User: The target is a UspA domain-containing protein from unclassified Massilia.

Target sequence: MPNAILLPTDGNPRAAPAIERCMRLARAHAATVIGLYLLPCEDLSTPEDHSYLPERERPASIIRARDELCAVKAAAAQAGVPCVVLTRCGASPYDAAISAALERQCDLIFLDAMERAPDGGELAALEQSGLELAGATVSRQES

Starting nanobody, numbered sequentially: EVQLVESGGGVVQPGGSLRLSCVASRIISSDRPFAWYRQTPGNQRDWLATIFNEDFPTYADSVKGRFTVSRDNAKNTVYLQMNSLRPEDTALYYCRDNYYDYWGQGTLVTVSS

A model of the two together, with the target as the first chain:
């Protein structure tokens, strides 16, 4: 009974179809989607921290995060799905996603929007998390 | 800059126990995952365990049931309790801040007769 779905993203240029599949899953279960963009952790900056600068002066990573999260929110609105978006840093992106899912009390992580595959430790942590996993990268899912 | 300092390594006989500590130079946030790795000469670092908060440790199959990872955020410290040690556990043990990708210098564990 998913109540909240974490949707991590990392700038995958092919993320749009996965985002749409996640919104259909969320709609089918009347779930909220938590959209998460994973930033490089060279500093603690977020897109909101740089919003006062003209766009041409913002770091490219912050602009990509803003654009991706806007796309996630737009897809959620089109699907009639409640959506909250946030950014996190994480040298181990899947560990950062697990931490966010636990903090936000998500019961499912939707993995198909990530470009980067999990390493062995990240995969083990996903499997041990107790969270349901969806997406072709980790497990086969019912339609 | 965050610095991680491991300690507690040493020489122990097979079947023995050791407790490793990793002290961080700054306050550890409760939502920031830390991991333990080990490395033998000529090999890649092997992941052992990750602790996401005080209630959620995860383990590699090779150490599950023998090793326990924990954290004390008030002391800025992550621990690795190692029980039932075997000669193949001999390695340099590293603590890693998986949020910022900082690594300690390592602490040596030798398991021998």
């Amino acid at each position: 009974m998913p109540n909240a779905i974490l949707l991590p993203t990392d700038g995958n240029p092919r993320a749009a179809p996965a985002i749409e599949r996640c919104m259909r899953l969320a709609r089918a279960h009347a779930a909220t989607v938590i959209g998460l963009y994973l930033l490089p952790c060279e500093d603690l900056s977020t897109p909101e921290d740089h919003s006062y600068l003209p766009e041409r002066e913002r770091p490219a990573s912050i602009i990509r995060a803003r654009d991706e999260l806007c796309a996630v929110k737009a897809a959620a609105a089109q699907a009639g799905v409640p959506c909250v978006v946030l950014t996190r840093c994480g040298a181990s992106p899947y560990d950062a996603a697990i931490s966010a899912a636990l903090e936000r009390q998500c019961d499912l992580i939707f993995l198909d929007a990530m470009e980067r595959a999990p390493d062995g430790g990240e995969l083990a942590a996903l499997e041990q998390s107790g969270l349901e996993l969806a997406g072709a990268t980790v497990s086969r899912q019912e339609s | 800059e965050v610095q991680l300092v491991e300690s507690g390594g040493g020489v122990v006989q097979p079947g023995g126990s050791l407790r490793l500590s990793c002290v961080a130079s700054r306050i550890i946030s409760s939502d920031r995952p830390f991991a333990w790795y080990r490395q033998t000469p000529g090999n890649q670092r092997d992941w052992l365990a990750t602790i996401f908060n005080e209630d959620f440790p995860t383990y590699a199959d090779s150490v599950k049931g023998r090793f326990t990872v924990s954290r004390d955020n008030a002391k800025n410290t992550v621990y690795l309790q190692m029980n039932s040690l075997r000669p193949e556990d001999t390695a340099l043990y590293y603590c890693r801040d998986n949020y910022y990708d900082y690594w300690g210098q390592g602490t040596l564990v030798t398991v021998s007769s």

Every structure and effect here is a model's prediction, with no binding measurements behind it. What does the nanobody mutation Ser30Arg do?

Expert: The modelled interaction is essentially unchanged. Neither serine nor arginine makes a lasting target contact from this CDR1 position. The starting design remains the parent.

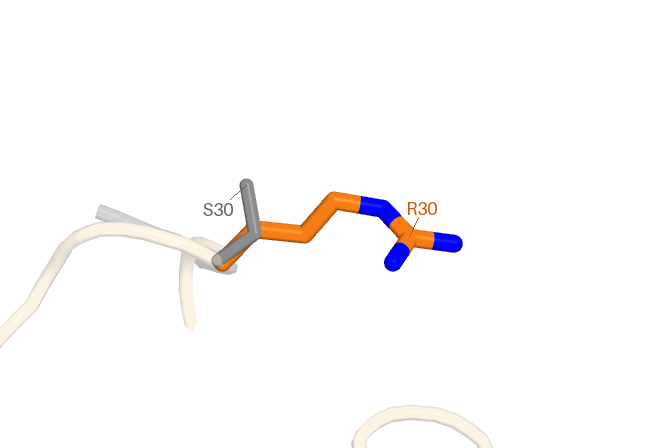
Ser30Arg, with no target residue near enough to draw; close-ups show old side chains in gray, new ones in orange and target residues in blue. Here and below, any dashes link polar atoms that lie close in one sampled model; the description keeps to bonds found in a majority of the models.

User: What about Tyr99Asn in CDR3?

Expert: It is predicted to stabilize the complex. Tyrosine lies against target Cys89, while asparagine rests on Gly90, and both keep a backbone hydrogen bond with Ala91. The smaller side chain may sit more easily beside this target loop. This variant becomes the parent.

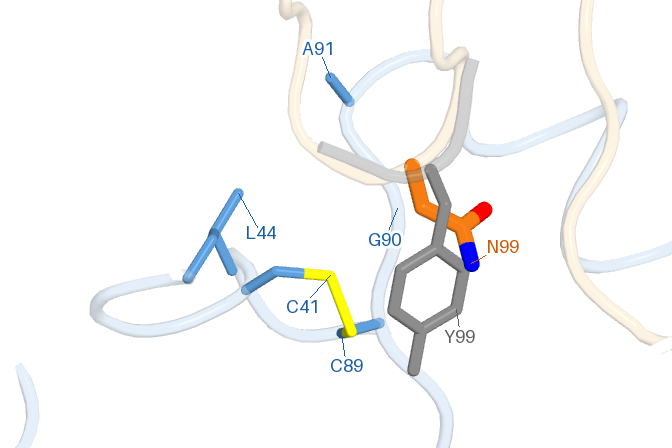
Tyr99Asn with target Cys89, Gly90 and Ala91.

User: Next come Tyr100Trp and Asp101Glu, further along CDR3.

Expert: The pair is predicted to impair binding severely. In the parent, Tyr100 touches target Cys41 and Cys89, and Asp101 touches Ala91. The variant cannot be placed reliably. Both replacements are larger, so crowding is plausible, but either could be responsible. Neither is kept.

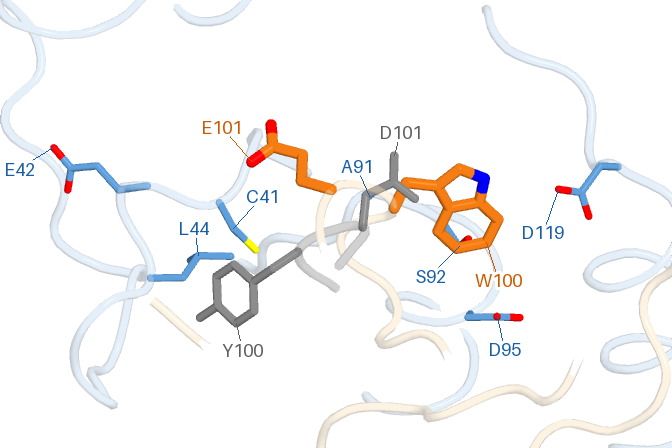
Tyr100Trp and Asp101Glu overlaid on the parent's pose, near target Cys41, Leu44 and Ala91.

User: How do Pro57Leu in CDR2 and Tyr102Arg in CDR3 fare together?

Expert: The modelled interaction gets much weaker. Position 57 only grazes target Gln128 before and after, position 102 has no persistent contact either way, and nanobody Phe56 even gains one with target Ala125. The contacts don't explain the loss, and the parent stays.

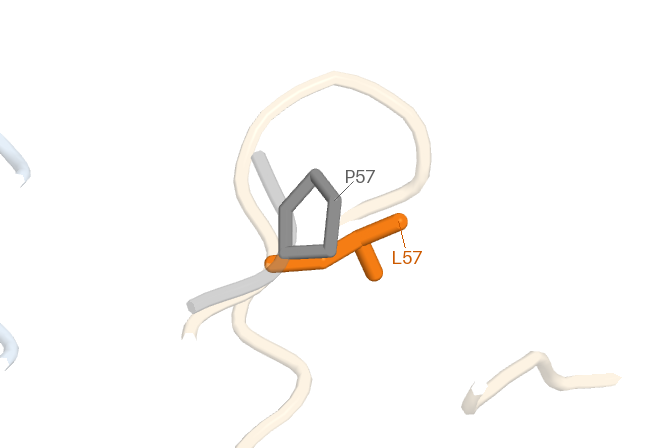
Pro57Leu, with no target residue near enough to draw.

User: And Thr50Val in CDR2?

Expert: It is predicted to destabilize the complex greatly. Threonine just brushes target Asp95, and with valine the binding mode becomes uncertain. The two are similar in size, so the hydroxyl may matter, perhaps by supporting the loop or suiting the nearby charge. Thr50 stays.

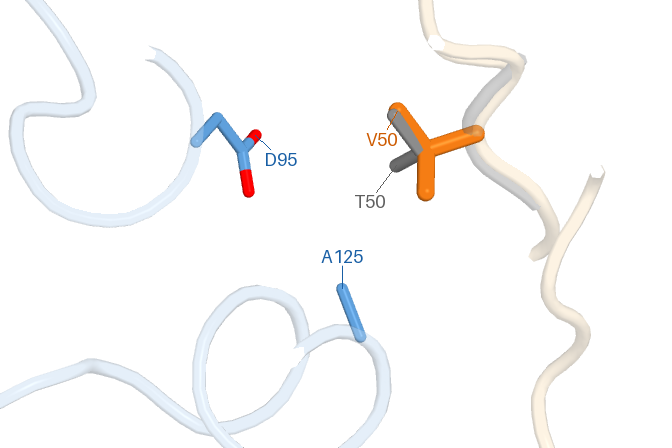
Thr50Val overlaid on the parent's pose, near target Asp95 and Ala125.

User: What happens with Asp31Tyr in CDR1 plus Phe52Ile in CDR2?

Expert: This variant is expected to be a weaker binder. Asp31 sits near the like charge of target Glu103, whereas tyrosine lies against that residue and forms a backbone hydrogen bond to Ser99. Ile52 keeps the phenylalanine's contacts with target Asp95 and Ile98 but trades Ala125 for Ser99. That trade might outweigh the relief of repulsion, though this step cannot separate the two. Both are dropped.

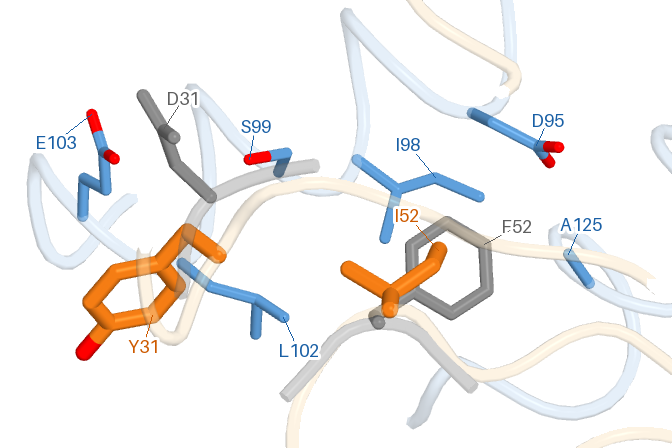
Asp31Tyr and Phe52Ile with target Asp95, Ile98, Ser99, Glu103 and Ala125.

User: What does Tyr100Thr do?

Expert: It is predicted to impair binding sharply. The tyrosine covers target Cys41 and Cys89, and the threonine variant has no dependable placement. A short, branched side chain probably cannot stand in for the ring, so Tyr100 remains.

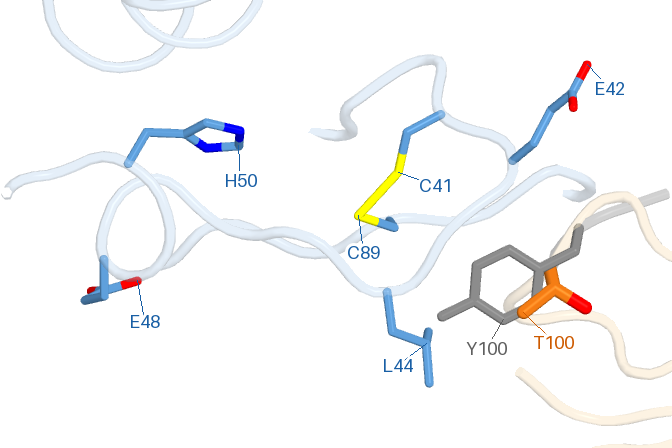
Tyr100Thr with target Cys41, Leu44 and Cys89.

User: And Phe52Val on its own?

Expert: The modelled interaction gets far weaker. Phenylalanine spans target Asp95, Ile98 and Ala125, bridging two helical stretches. With valine, the model finds no convincing arrangement, perhaps because it is too short to fill that space. The parent is unchanged.

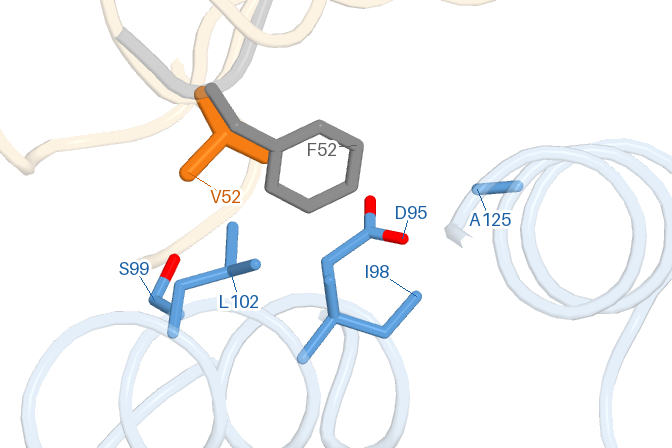
Phe52Val overlaid on the parent's pose, near target Asp95, Ile98 and Ala125.

User: Suppose Ser30Arg is combined with Asn99Met.

Expert: That is expected to give a stronger binder. Methionine exchanges the asparagine's contact with target Gly90 for Cys89 and Ala96, keeping the backbone bond with Ala91. Its flexible, nonpolar chain may fit well between them. Arg30 still has no regular partner and made no difference alone in the starting design, so methionine is the likelier cause. Both enter the new parent.

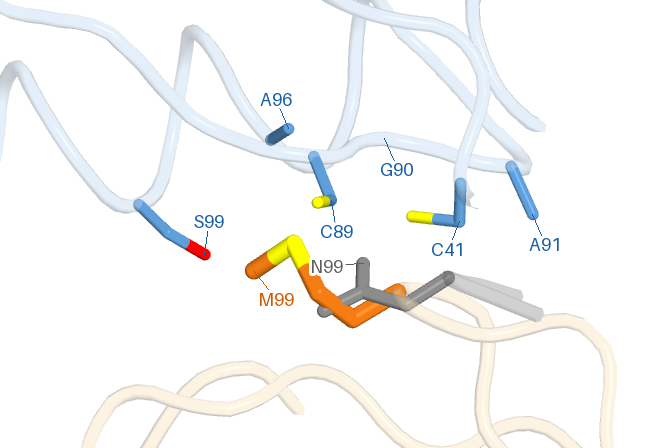
Asn99Met with target Cys89, Gly90, Ala91 and Ala96.

User: What about Asp31Tyr alone on this parent?

Expert: It is predicted to improve binding. Here Asp31 already has a backbone hydrogen bond to target Ser99. Tyrosine keeps it and adds contacts with Leu102 and Glu103, while nanobody Phe52 also reaches Leu102. A neutral ring probably suits this partly greasy, partly acidic helix better than a carboxylate. That casts suspicion on Phe52Ile in the earlier pairing, although the parent differed. Tyr31 is carried forward.

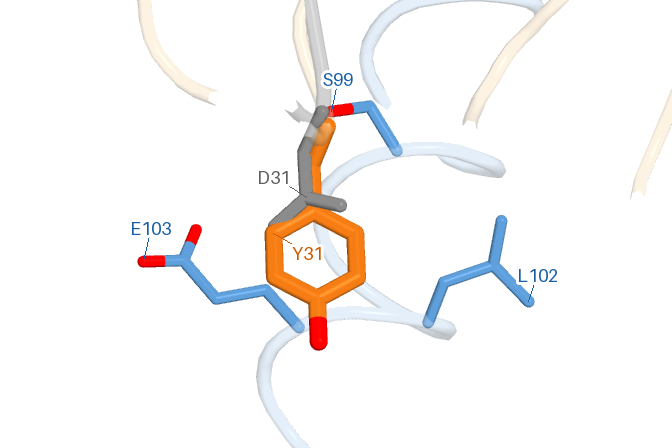
Asp31Tyr with target Ser99, Leu102 and Glu103.

User: The next step combines Asn53Gly in CDR2 with Met99Asn and Asp101Leu.

Expert: A large destabilization of the complex is predicted. In the parent, Asn53 skims target Leu102, Met99 meets Cys89, Ala91 and Ala96, and Asp101 touches Ala91. The variant's position is unresolved. Asn99 was tolerated earlier, so a looser CDR2 or the loss of Asp101 may matter more, but neither is tested alone. None is kept.

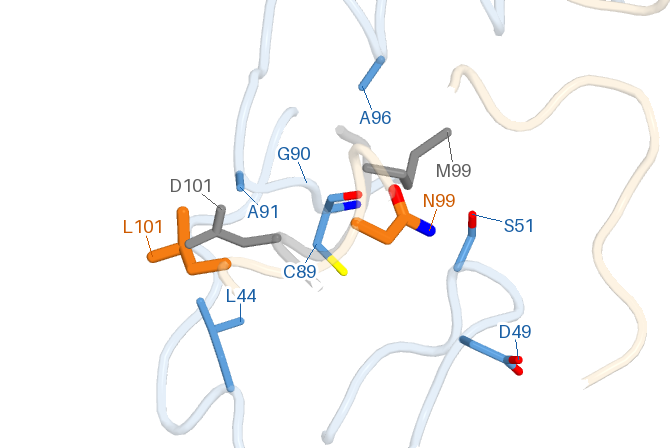
Met99Asn and Asp101Leu with target Cys89, Gly90, Ala91 and Ala96.

User: How about Phe52Ile and Thr58Ala in CDR2, together with Met99Asp?

Expert: The modelled interaction gets stronger. Asp99 gives up target Cys89 and Ala96, but forms a salt bridge with Arg88, rests on Gly90 and keeps the backbone bond with Ala91. Ile52 holds target Asp95, Ile98 and Leu102, swapping Ala125 for Ser99. Ala58 touches Ala125 and Gln128, as threonine does.

Elsewhere, nanobody Tyr31 gains a backbone hydrogen bond to Arg88 but leaves Leu102, Phe56 leaves Gln128, and Tyr100 leaves Cys89. The new charge pair is an appealing explanation, though no single mutation can be credited. All three pass into the parent.

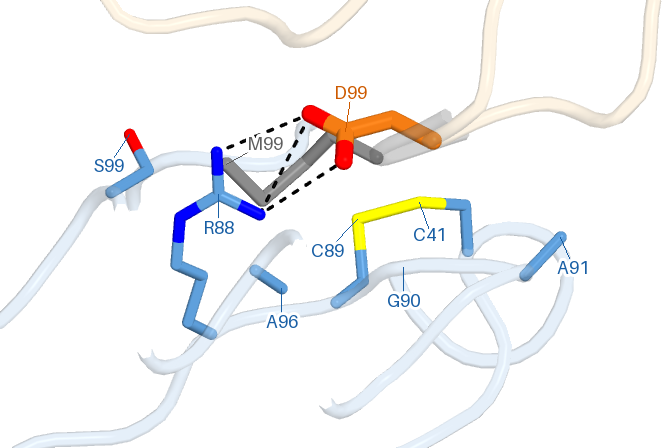
Met99Asp with target Arg88, Gly90 and Ala91.

User: What follows from Ala58Trp with Arg96Lys in CDR3?

Expert: They are predicted to impair binding greatly. Ala58 sits against target Ala125 and Gln128, and Arg96 hydrogen-bonds to Ser92. No trustworthy pose emerges for the variant. Tryptophan may crowd the helix, or lysine may fail to reproduce the arginine's bond. The parent stays.

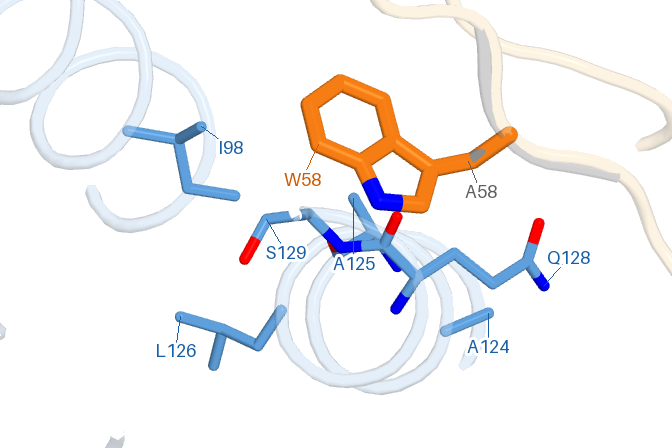
Ala58Trp overlaid on the parent's pose, near target Ala124, Ala125 and Gln128.

User: And Tyr100Phe?

Expert: Predicted binding stays about level. Both rings lie against target Cys41, which suggests that the hydroxyl contributes little. The parent keeps its tyrosine.

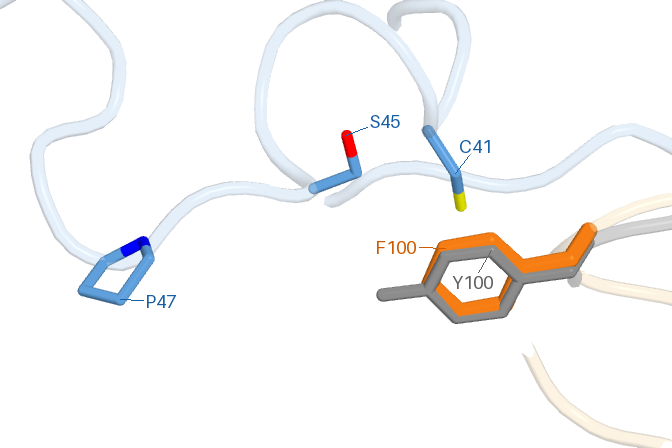
Tyr100Phe with target Cys41, Ser45 and Pro47.

User: What do Tyr31Asn and Asp101Arg do?

Expert: This variant is expected to be a much weaker binder. The parent's Tyr31 makes backbone hydrogen bonds to target Arg88 and Ser99 and leans on Glu103, while Asp101 touches Ala91. The variant cannot be positioned with confidence. Losing the ring, reversing the charge or both could be the cause, and neither mutation is retained.

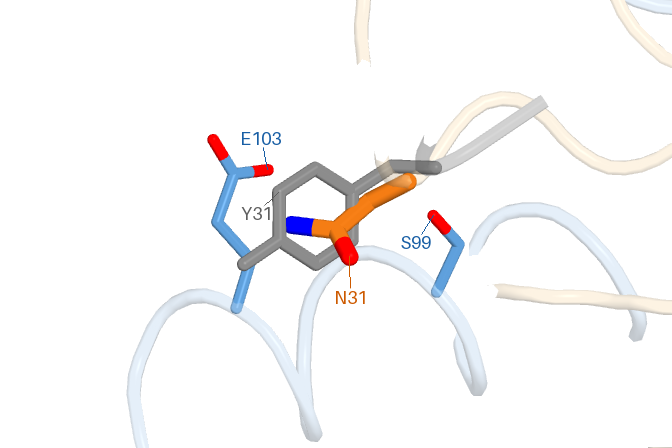
Tyr31Asn with target Ser99 and Glu103.

User: And Tyr59Val in CDR2 with Asn98Trp in CDR3?

Expert: They are predicted to destabilize the complex strongly. Tyr59 has a backbone hydrogen bond to target Gln128. Asn98 pairs its backbone with those of Ala91 and Ser92 and hydrogen-bonds to Asp95. The variant has no well-defined placement. Tryptophan could well disrupt that polar network, though valine may contribute too. The parent stands.

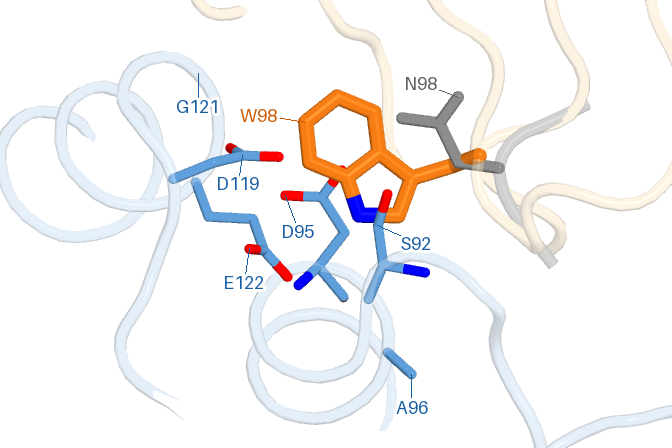
Asn98Trp overlaid on the parent's pose, near target Ser92, Asp95 and Ala96.

User: Which design is best overall?

Expert: The one carrying Ser30Arg, Asp31Tyr, Phe52Ile, Thr58Ala and Tyr99Asp. It is expected to be a much stronger binder than the start, and its interface is modelled with confidence.

Final sequence: EVQLVESGGGVVQPGGSLRLSCVASRIISRYRPFAWYRQTPGNQRDWLATIINEDFPAYADSVKGRFTVSRDNAKNTVYLQMNSLRPEDTALYYCRDNDYDYWGQGTLVTVSS

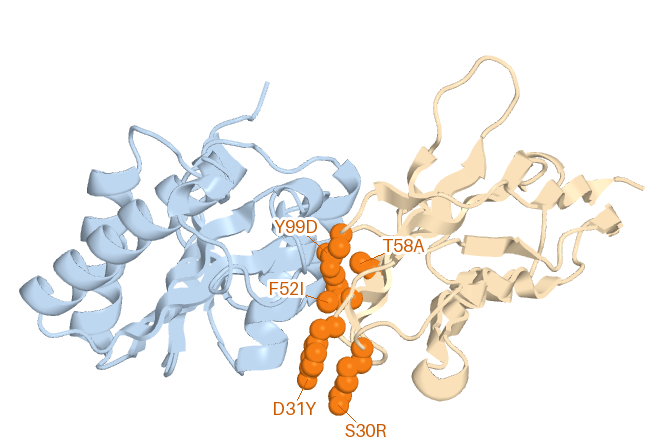
The final complex, with the target pale blue, the nanobody pale orange and side chains that differ from the start as orange spheres.

User: So what does this target want from a binder?

Expert: The predictions favor a CDR3 that pairs its backbone with target Ala91 and Ser92, supported by polar nanobody residues Arg96 and Asn98. Position 99 accepts varied side chains, with aspartate reaching target Arg88 in the best design. Position 100 favors tyrosine or phenylalanine against target Cys41.

Along the target's helices, they favor tyrosine over aspartate at nanobody position 31, near Glu103, and a sizeable hydrophobic residue at 52 against Ile98 and Leu102: phenylalanine or, in the final combination, isoleucine. Nanobody Pro33, Trp47, Phe56, Tyr59 and a small residue at 58 complete the interface.

The predictions argue against valine at 50 or 52 and threonine at 100. Replacing Asp101 and putting tryptophan at 58, 98 or 100 also look risky, though those mutations appear only alongside others.